# Antibody variants against a Maritalea DUF2218 domain-containing protein

Target sequence: MKRSTAIFKTEKGERYLGQLVKHFAHKIDAAYEGDKGYIKFEFGTVNLNADHQGLNMLIDALDQEALDRTKKVTENHLVRFAFREELESLDWEDFSFNA

Starting Fv (VH and VL, each numbered sequentially): VH: QVQLVQSGAEVKKPGSSVKVSCKASGGTLNSEGVGWVRQAPGQGLEWVGSVNPLFNVANYARKFQGRVTITADKSSNIAYMELTSLRFEDTAVYYCARKDFDDGTKNALRFRGYIAVWGQGTTVTVSS VL: QSALTQPPSASGSPGQSVTISCTGTYNDIRNYNNISWYQQHAGKVPKLMIFEGKTRFSGVPDRFSGSKSGNTASLTVSGLQAEDEADYYCSSKGSDRNLRVFGGGTKLTVL

Here is the predicted structure of the unmutated complex.
């Protein structure tokens, strides 16, 4: 099992959370309420939390390939949505499940 | 400005455990990563591990895997590092640290992989 | 595992320039925007100087600059002053992608 976290530092965290979830919600299991949300891709799950510092993301995936795929899908969509903020990439911090 | 205040110095025997606390004031631990760095006498800086207090997930350097536990309590704004089975070579100053969002420039919004705010350090001495 | 290699020492006279190297593997330095530099005076806590390879942290004088060539990141201290005498550490994500690492440190002496 693999995990990764990133934050998109922005004052518009809640807006991007809604935009990202809405984009996927008519195709897959994805939903949000207020400042929290999730997207359940078949290869990985993204948990989302917006706060005053930005949009926080936690990915859960079965292996490294699935983790990387989930990062890429999530990151590419945020880069496209946040073009006015010049977002180019996210700084993902990878974790193993702690024992 | 966010400040990190650590618990006081500890003198421990080999085989025992130490738990160092790190309290944030002037800000919160939410969304920020909290990392731990140690420095043995006359030696360089060494990464111990980190915790994401929002998701309560931790990652440890391989050298410490199995002996260290890093946690955070969002409600009290305190992070902890516990190191078990202490050895003489664990004698060091242990720093907690987190990223600083606001350095007065736009670059604060892009901070990644570095440490802007440091605690004062906690000296842990392991001796018999 | 990945290691960041720094020279153990460097020196210069007041007013000169000194460059401190930080060499990693291709994967360590390829993500250059994760490179940071720290200054530590004796008995003090470390202080962030440079992040994202070349961006100065708030309050850091212009005489500190960062650069990259190949698998080597560099910190250059120009117009060397007595207070620049300190230990300097580079840091990045290691080749494991998940672990922060520090270089071994460079003791800068102002002659």
């Amino acid at each position: 099992m693999k995990r990764s976290t990133a934050i998109f530092k922005t004052e518009k965290g809640e807006r991007y959370l809604g935009q990202l979830v809405k984009h996927f919600a008519h195709k897959i299991d994805a939903a949000y309420e207020g400042d929290k949300g999730y997207i359940k891709f078949e290869f990985g799950t993204v948990n989302l939390n917006a706060d005053h510092q930005g949009l926080n993301m936690l990915i859960d995936a079965l292996d490294q390939e699935a983790l990387d795929r989930t990062k890429k899908v999530t990151e590419n969509h945020l880069v496209r949505f946040a073009f006015r903020e010049e977002l180019e990439s996210l700084d993902w911090e990878d974790f193993s499940f702690n024992a | 400005q966010v400040q990190l205040v650590q618990s006081g110095a500890e003198v421990k025997k080999p085989g025992s455990s130490v738990k160092v606390s790190c309290k944030a004031s002037g800000g919160t631990l939410n969304s920020e990563g909290v990392g731990w760095v140690r420095q043995a006498p006359g030696q360089g800086l060494e990464w111990v591990g980190s915790v994401n207090p929002l998701f309560n997930v931790a990652n440890y350097a391989r050298k410490f895997q199995g002996r260290v536990t890093i946690t955070a309590d969002k409600s009290s704004n305190i992070a902890y590092m516990e190191l078990t089975s202490l050895r003489f070579e664990d004698t060091a100053v242990y720093y907690c640290a987190r990223k600083d969002f606001d350095d007065g420039t736009k670059n604060a919004l892009r901070f990644r992989g570095y440490i802007a705010v440091w605690g004062q350090g906690t000296t842990v001495t392991v001796s018999s | 595992q990945s290691a960041l290699t720094q020279p153990p020492s460097a020196s210069g006279s007041p007013g000169q320039s000194v460059t401190i190297s930080c060499t990693g593997t291709y994967n360590d330095i390829r993500n250059y925007n994760n490179i940071s530099w720290y200054q530590q005076h004796a008995g003090k806590v470390p202080k962030l100087m440079i992040f994202e390879g070349k961006t100065r942290f708030s309050g850091v004088p212009d005489r500190f600059s960062g650069s990259k060539s190949g698998n080597t990141a560099s910190l250059t201290v120009s117009g060397l002053q007595a207070e620049d005498e300190a230990d300097y550490y580079c840091s990045s994500k290691g080749s494991d992608r998940n672990l922060r690492v520090f270089g071994g440190g460079t003791k800068l002496t102002v002659l």

Every structure and outcome here is computed, and none has been confirmed by experiment.

## Variant 1

Is predicted binding gained or reduced with VH N52D/R112S/G113L plus VL R97T?

Result: Greatly reduced. In the parent sequence, VH Asn52 grazes target Thr5, VH Arg112 and Gly113 graze target Asp91, and VL Arg97 grazes target Asp94. The variant cannot be placed reliably on the target, which such faint contacts do not explain.

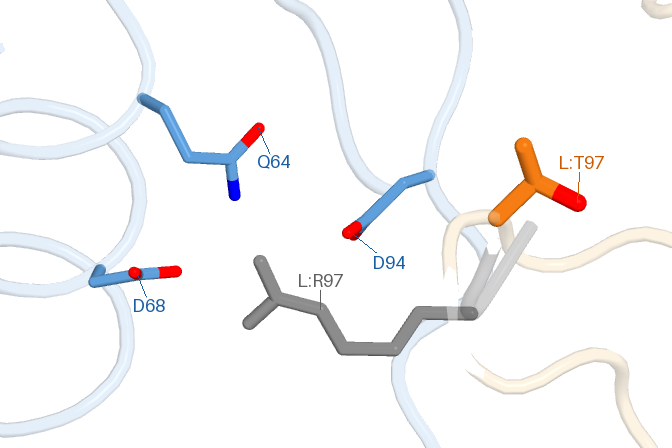
VL R97T near target Asp94, overlaid on the earlier pose, with the old side chain gray, the new one orange and target residues blue. These views use one predicted model apiece and draw its polar contacts as dashes; the text follows the consensus of the predictions, so the two can differ.

## Variant 2

I'm tempted to drop VH S31H plus VL R97K from the panel. Would that mean missing a better predicted binder?

Result: No, it is expected to bind about the same. In CDR-H1, His31 keeps serine's hydrogen bond to target Gln53 and adds packing against it. In CDR-L3, Lys97 remains as peripheral to target Asp94 as arginine was. The parent sequence stays.

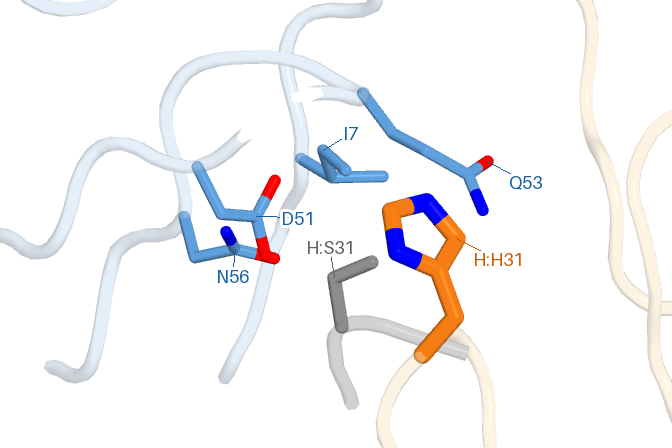
VH S31H beside target Asp51 and Gln53.

## Variant 3

What is VH N30S/T105K plus VL R30K/R97T likely to do to predicted binding?

Result: Likely enhance it, and this becomes the parent sequence. The contacts do not show why. VH position 30 skims target Gln53 before and after, VH 105 and VL 30 have no lasting contact, and VL Thr97 gives up a marginal one with target Asp94.

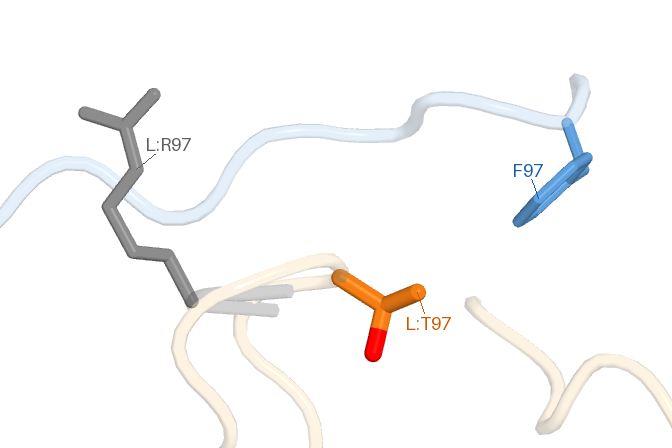
VL R97T near target Phe97, with the old binder overlaid on the new pose.

## Variant 4

Is it true that VH L54V/F111L would leave modelled binding unaffected?

Result: No, predicted binding rises sharply, and both edits carry forward. In CDR-H2, Val54 packs against target Asn49 and Asn56 as leucine did, while Leu111 in CDR-H3 gives up phenylalanine's contact with target Asp91. VH Phe55 now reaches target Asn47, and VH Asn59 gains hydrogen bonds to target Glu93 and the Ser96 backbone. The smaller side chains may let CDR-H2 seat more closely.

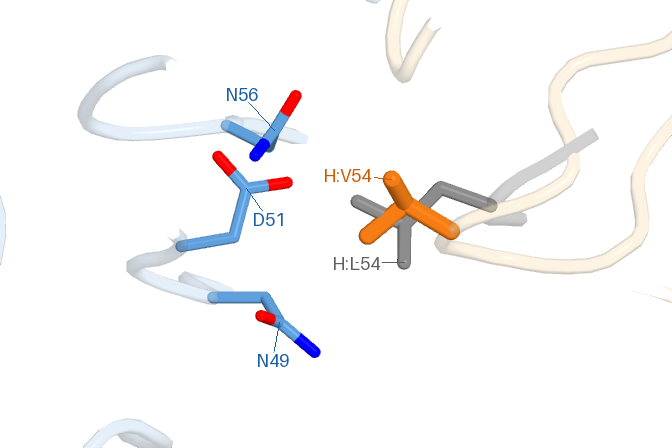
VH L54V beside target Asn49 and Asn56.

## Variant 5

Would VH S31K/N59S be considered affinity-maturing in the prediction?

Result: No, it severely erodes predicted affinity. VH Ser31 hydrogen-bonds to target Asp51 and Gln53, whereas lysine only packs against Ile7 and Gln53. VH Ser59 still touches target Phe95 but loses asparagine's hydrogen bonds to Glu93 and the Asp94 and Ser96 backbone, perhaps because it is too short. Either loss could be responsible.

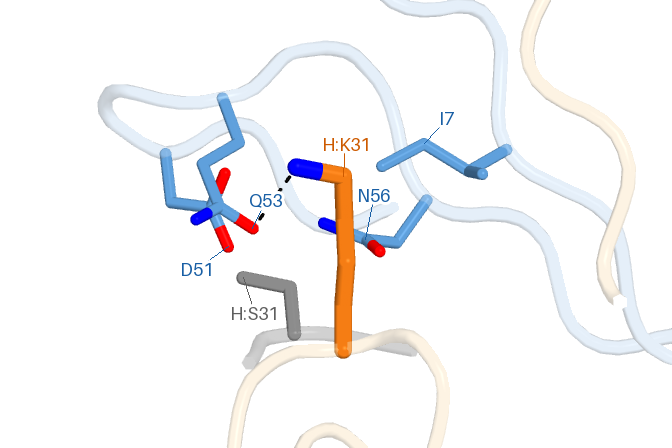
VH S31K near target Ile7, Asp51 and Gln53.

## Variant 6

Imagine a version that differs from the parent sequence only by VH E32W/R112W. How would its predicted affinity compare?

Result: It is lower. VH Glu32 forms a salt bridge with target Lys9, and VH Arg112 forms one with target Asp91. The tryptophans pack in these areas but cannot pair charges, and VH Asp100 also loses its bridge to Lys9. Bulk seems a poor substitute for charge here.

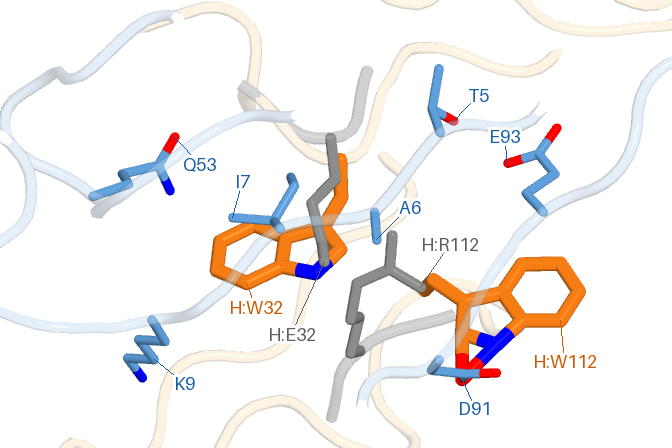
VH E32W/R112W near target Ile7, Lys9, Asp91 and Glu93.

## Variant 7

Does the prediction show binding gained or reduced with VH S31E/S50P?

Result: Much reduced, with a shifted pose. VH Glu31 loses serine's hydrogen bonds to target Asp51 and Gln53, and its negative charge may sit badly near Asp51. In CDR-H2, proline lacks the hydroxyl that Ser50 offers target Glu93, and VH Asn59 loses its bond to that residue too.

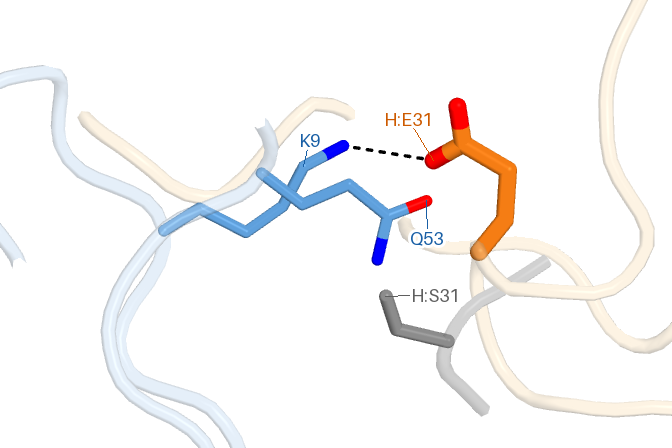
VH S31E near target Lys9 and Gln53, with the old binder overlaid on the new pose.

## Variant 8

Suppose I drop VH N52K plus VL T97S from the panel. Would I miss a better predicted binder?

Result: No, computed binding declines. VH Lys52 packs against target Thr5, which asparagine only brushed. However, VL Ser97 loses the backbone hydrogen bond that threonine makes with target Asp94 in this parent sequence. Threonine's branched side chain may help hold CDR-L3 in shape, though the two edits cannot be separated.

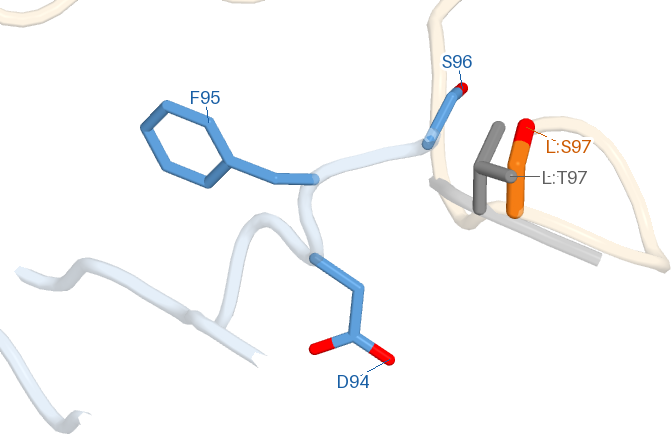
VL T97S beside target Asp94, Phe95 and Ser96.

## Variant 9

What is VH V54T/F55W/N59K plus VL L99G expected to do to binding?

Result: Likely diminish it, despite new contacts. VH Thr54 packs as valine did, and Trp55 extends to target Thr5 and Leu48 while hydrogen-bonding to the Met57 backbone. VH Lys59 forms a salt bridge with target Glu93 but loses the Ser96 backbone bond. VH Ser50 lets go of Glu93, and VL Gly99 no longer brushes Ser96. These losses may outweigh the gains.

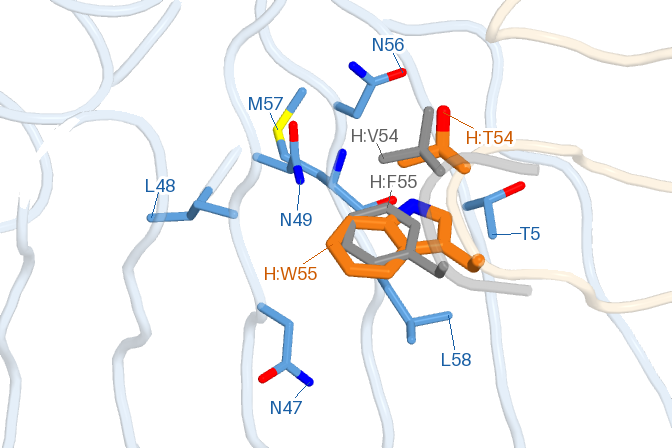
VH V54T/F55W against target Asn47, Asn49, Asn56 and Leu58.

## Variant 10

Is it true that VH V57K/R112L would leave predicted binding unaffected?

Result: No, it drops steeply, and no dependable pose emerges. In the parent sequence, VH Val57 rests on target Phe95, while VH Arg112 packs against Ile7 and forms a salt bridge with Asp91. The edits put charge at a hydrophobic contact and remove it from an ionic one, and either could hurt.

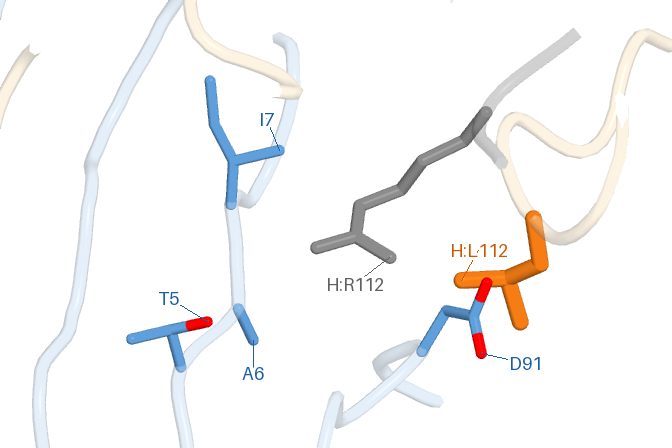
VH R112L near target Ile7 and Asp91, overlaid on the earlier pose.

## Variant 11

Would VH S31D/F55L/N59G/D102T count as a predicted affinity-maturing change?

Result: No, computed affinity falls heavily, leaving no trustworthy pose. The edits alter VH Ser31 at target Asp51 and Gln53, shrink the VH Phe55 ring that lies across the target's strands, and remove the hydrogen-bonding amide of VH Asn59. VH Asp102 only skims Gln53. Disturbing several anchors together probably explains the loss.

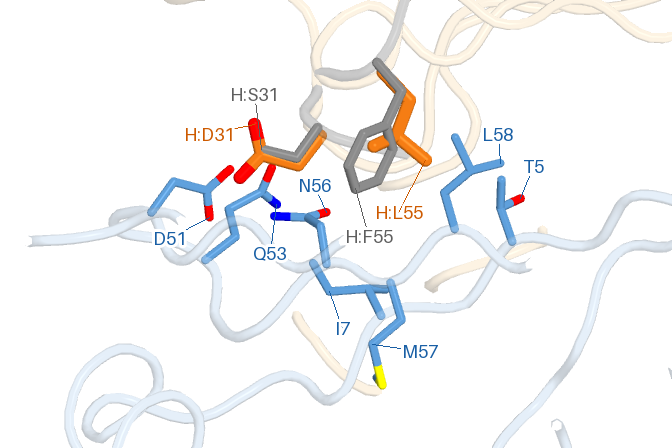
VH S31D/F55L near target Gln53, Asn56 and Leu58, overlaid on the earlier pose.

## Variant 12

Picture the parent sequence with only VH E32L/D100E changed. How would its modelled affinity compare?

Result: It is higher, and this becomes the parent sequence. Both positions give up salt bridges to target Lys9, and the pose shifts. VH Asp103 takes over Lys9, VH Phe101 packs against target Ile7, and VH Val57 reaches target Leu58. VH Ser50 and Asn59 lose their bonds to target Glu93. The benefit seems to come from the rearrangement, since Leu32 and Glu100 themselves make little or no contact.

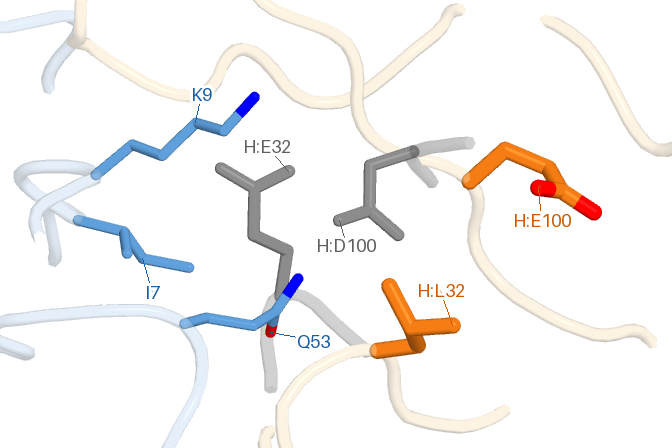
VH E32L/D100E near target Ile7, Lys9 and Gln53.

## Variant 13

Is computed binding gained or reduced with VL Y32F/G53A?

Result: Reduced. These CDR-L1 and CDR-L2 positions make no sustained contact with the target before or after. VH Lys105, which engages the target in this parent sequence, loses its hydrogen bond to target Ser89. An indirect effect on CDR-H3 is possible, but the contacts leave the cause open.

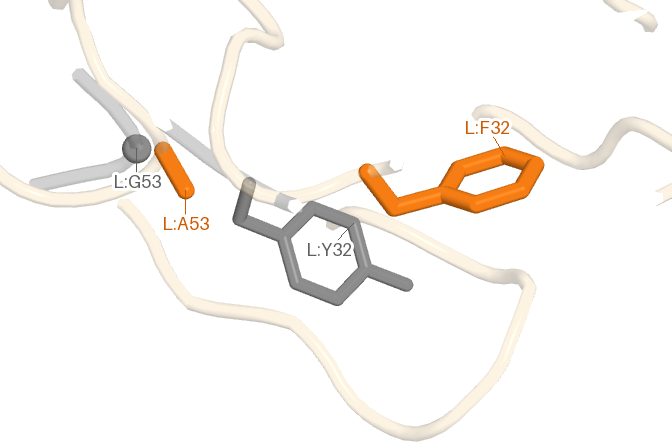
VL Y32F/G53A, with no target residue close enough to draw.

## Variant 14

I'm tempted to leave VH S31T/N52Y/N107Y/L109Y off the panel. Would I lose a better predicted binder?

Result: No, modelled binding declines sharply. VH Thr31 keeps the bond to target Gln53, and Tyr52 adds contacts with Thr5, Glu93 and Phe95. In CDR-H3, however, Asn107 and Leu109 pair backbone to backbone with target Lys9 and Ile7, and the tyrosines lose this pairing. The pose shifts and VH Lys105 loses bonds to Ser89 and Asp91, suggesting the rings fit poorly along this strand.

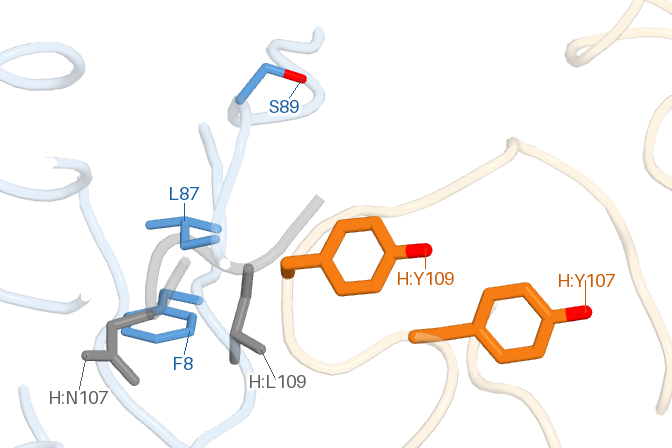
VH N107Y/L109Y near target Phe8, Leu87 and Ser89, with the old binder overlaid on the new pose.

## Variant 15

What is VH D103V/G104D likely to do to predicted binding?

Result: Likely diminish it greatly. In CDR-H3, Val103 touches target Lys9 but cannot replace aspartate's salt bridge. Asp104 puts negative charge where glycine skirted target Asp91 and may also restrict the loop's bend. VH Phe101 leaves Ile7 and VH Lys105 loses its bonds to Ser89 and Asp91, so the disturbance extends along the loop.

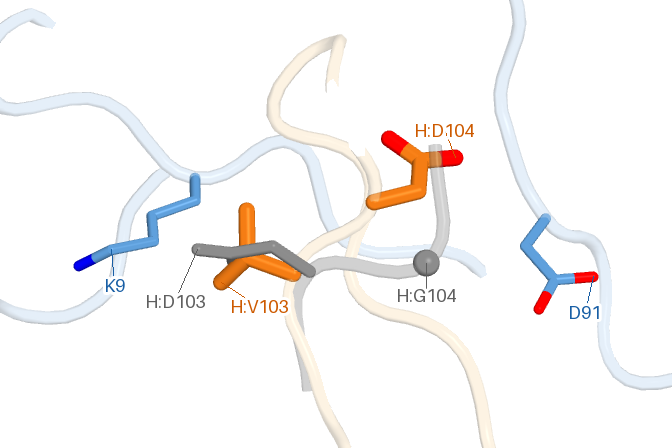
VH D103V/G104D near target Lys9 and Asp91.

## Variant 16

Is it true that VH S31D/L111F would leave computed binding unaffected?

Result: No, it drops. VH Asp31 touches target Gln53 without serine's hydrogen bond. Restoring VH Phe111 trades leucine's packing against target Glu93 for glancing contacts with Phe8, Lys9 and Asp91. The pose shifts and VH Lys105 loses its hold on Ser89 and Asp91. This fits a preference for leucine at 111, without isolating it.

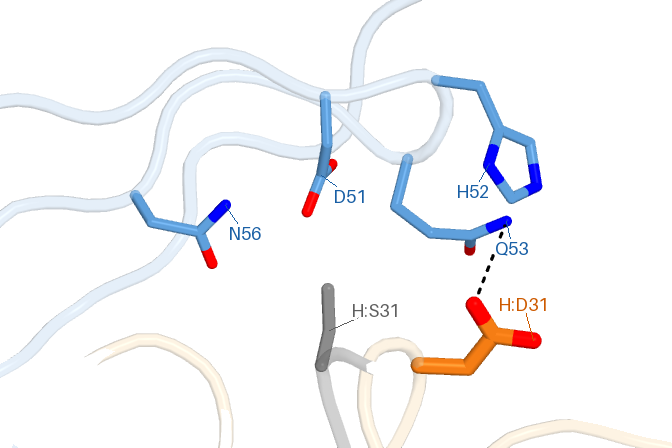
VH S31D beside target Asp51 and Gln53.

## Variant 17

Would VH F55V/V57P/D103W/G104R be considered affinity-maturing in the model?

Result: No, predicted affinity falls drastically, and the binder cannot be positioned with confidence. VH Val55 is probably too small for the surface that phenylalanine covers. Proline replaces VH Val57, which packs against target Arg3, Leu58 and Phe95. VH Trp103 removes the charge paired with Lys9, and Arg104 replaces a flexible glycine. Any of these could contribute.

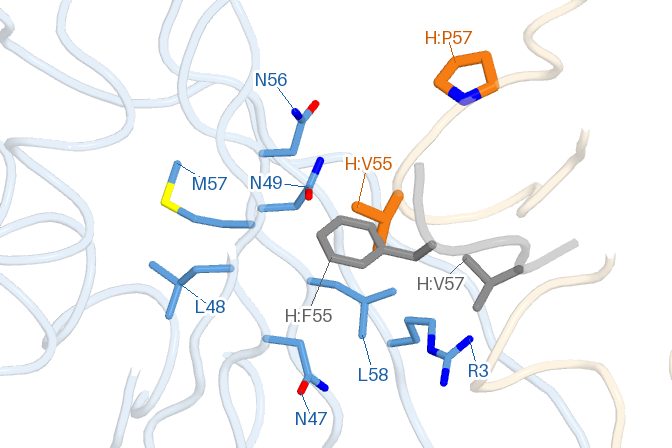
VH F55V/V57P near target Arg3, Asn47 and Leu58.

## Variant 18

Imagine the parent sequence altered only by VH F55M/L109N. How would its predicted affinity compare?

Result: It is much lower. VH Met55 loses the ring's contacts with target Leu48 and Met57. VH Asn109 bonds to the target Lys9 backbone but gives up leucine's backbone pairing and packing with Ile7. The pose shifts, and new bonds at target Glu93 and Asp94 apparently fail to compensate.

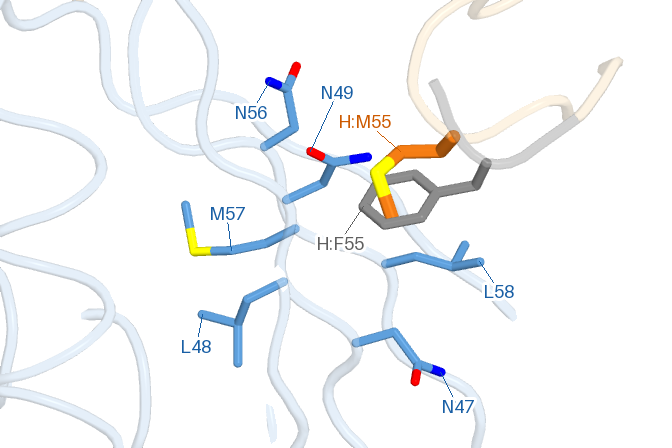
VH F55M against the target stretches Asn47–Asn49 and Asn56–Leu58.

## The best design

Variant 12 is the best overall, with a confidently modelled interface and far better predicted binding than the start. It carries VH N30S/E32L/L54V/D100E/T105K/F111L and VL R30K/R97T.

Final Fv: VH: QVQLVQSGAEVKKPGSSVKVSCKASGGTLSSLGVGWVRQAPGQGLEWVGSVNPVFNVANYARKFQGRVTITADKSSNIAYMELTSLRFEDTAVYYCARKEFDDGKKNALRLRGYIAVWGQGTTVTVSS VL: QSALTQPPSASGSPGQSVTISCTGTYNDIKNYNNISWYQQHAGKVPKLMIFEGKTRFSGVPDRFSGSKSGNTASLTVSGLQAEDEADYYCSSKGSDTNLRVFGGGTKLTVL

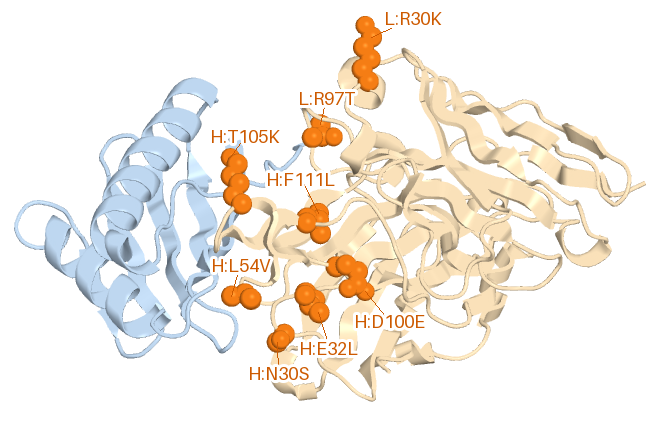
The final complex, with the target pale blue, the binder pale orange and side chains that differ from the start as orange spheres.

## What this target wants from a binder

Because every variant combines edits, these preferences are inferences. In CDR-H2, the predictions favor Phe55 lying across target Asn47–Asn49 and Asn56–Leu58, flanked by compact Val54 and Val57. The amide of VH Asn59 suits the target backbone near Phe95 and Ser96. In CDR-H1, Ser31 supplies a hydrogen bond to target Gln53, and histidine appears tolerated.

For CDR-H3, they favor Asn107 and Leu109 pairing with the target's Ile7–Lys9 strand, with hydrophobic support from Phe101, Ala108 and Leu111. Complementary charges surround this contact: VH Asp103 meets target Lys9, VH Lys105 meets Asp91, VH Lys106 meets Glu86, and VL Lys93 meets Glu93. VL Asn98 adds bonds to the target Asp94 backbone.

The predictions disfavor variants that replace VH Phe55, Asn59 or Arg112, put charge at VH 31, crowd VH 107 and 109, alter the Asp103–Gly104 pair, or loosen VH Lys105. Extra contacts at one position are no guarantee of better predicted binding, so judge each edit by what happens across the whole interface.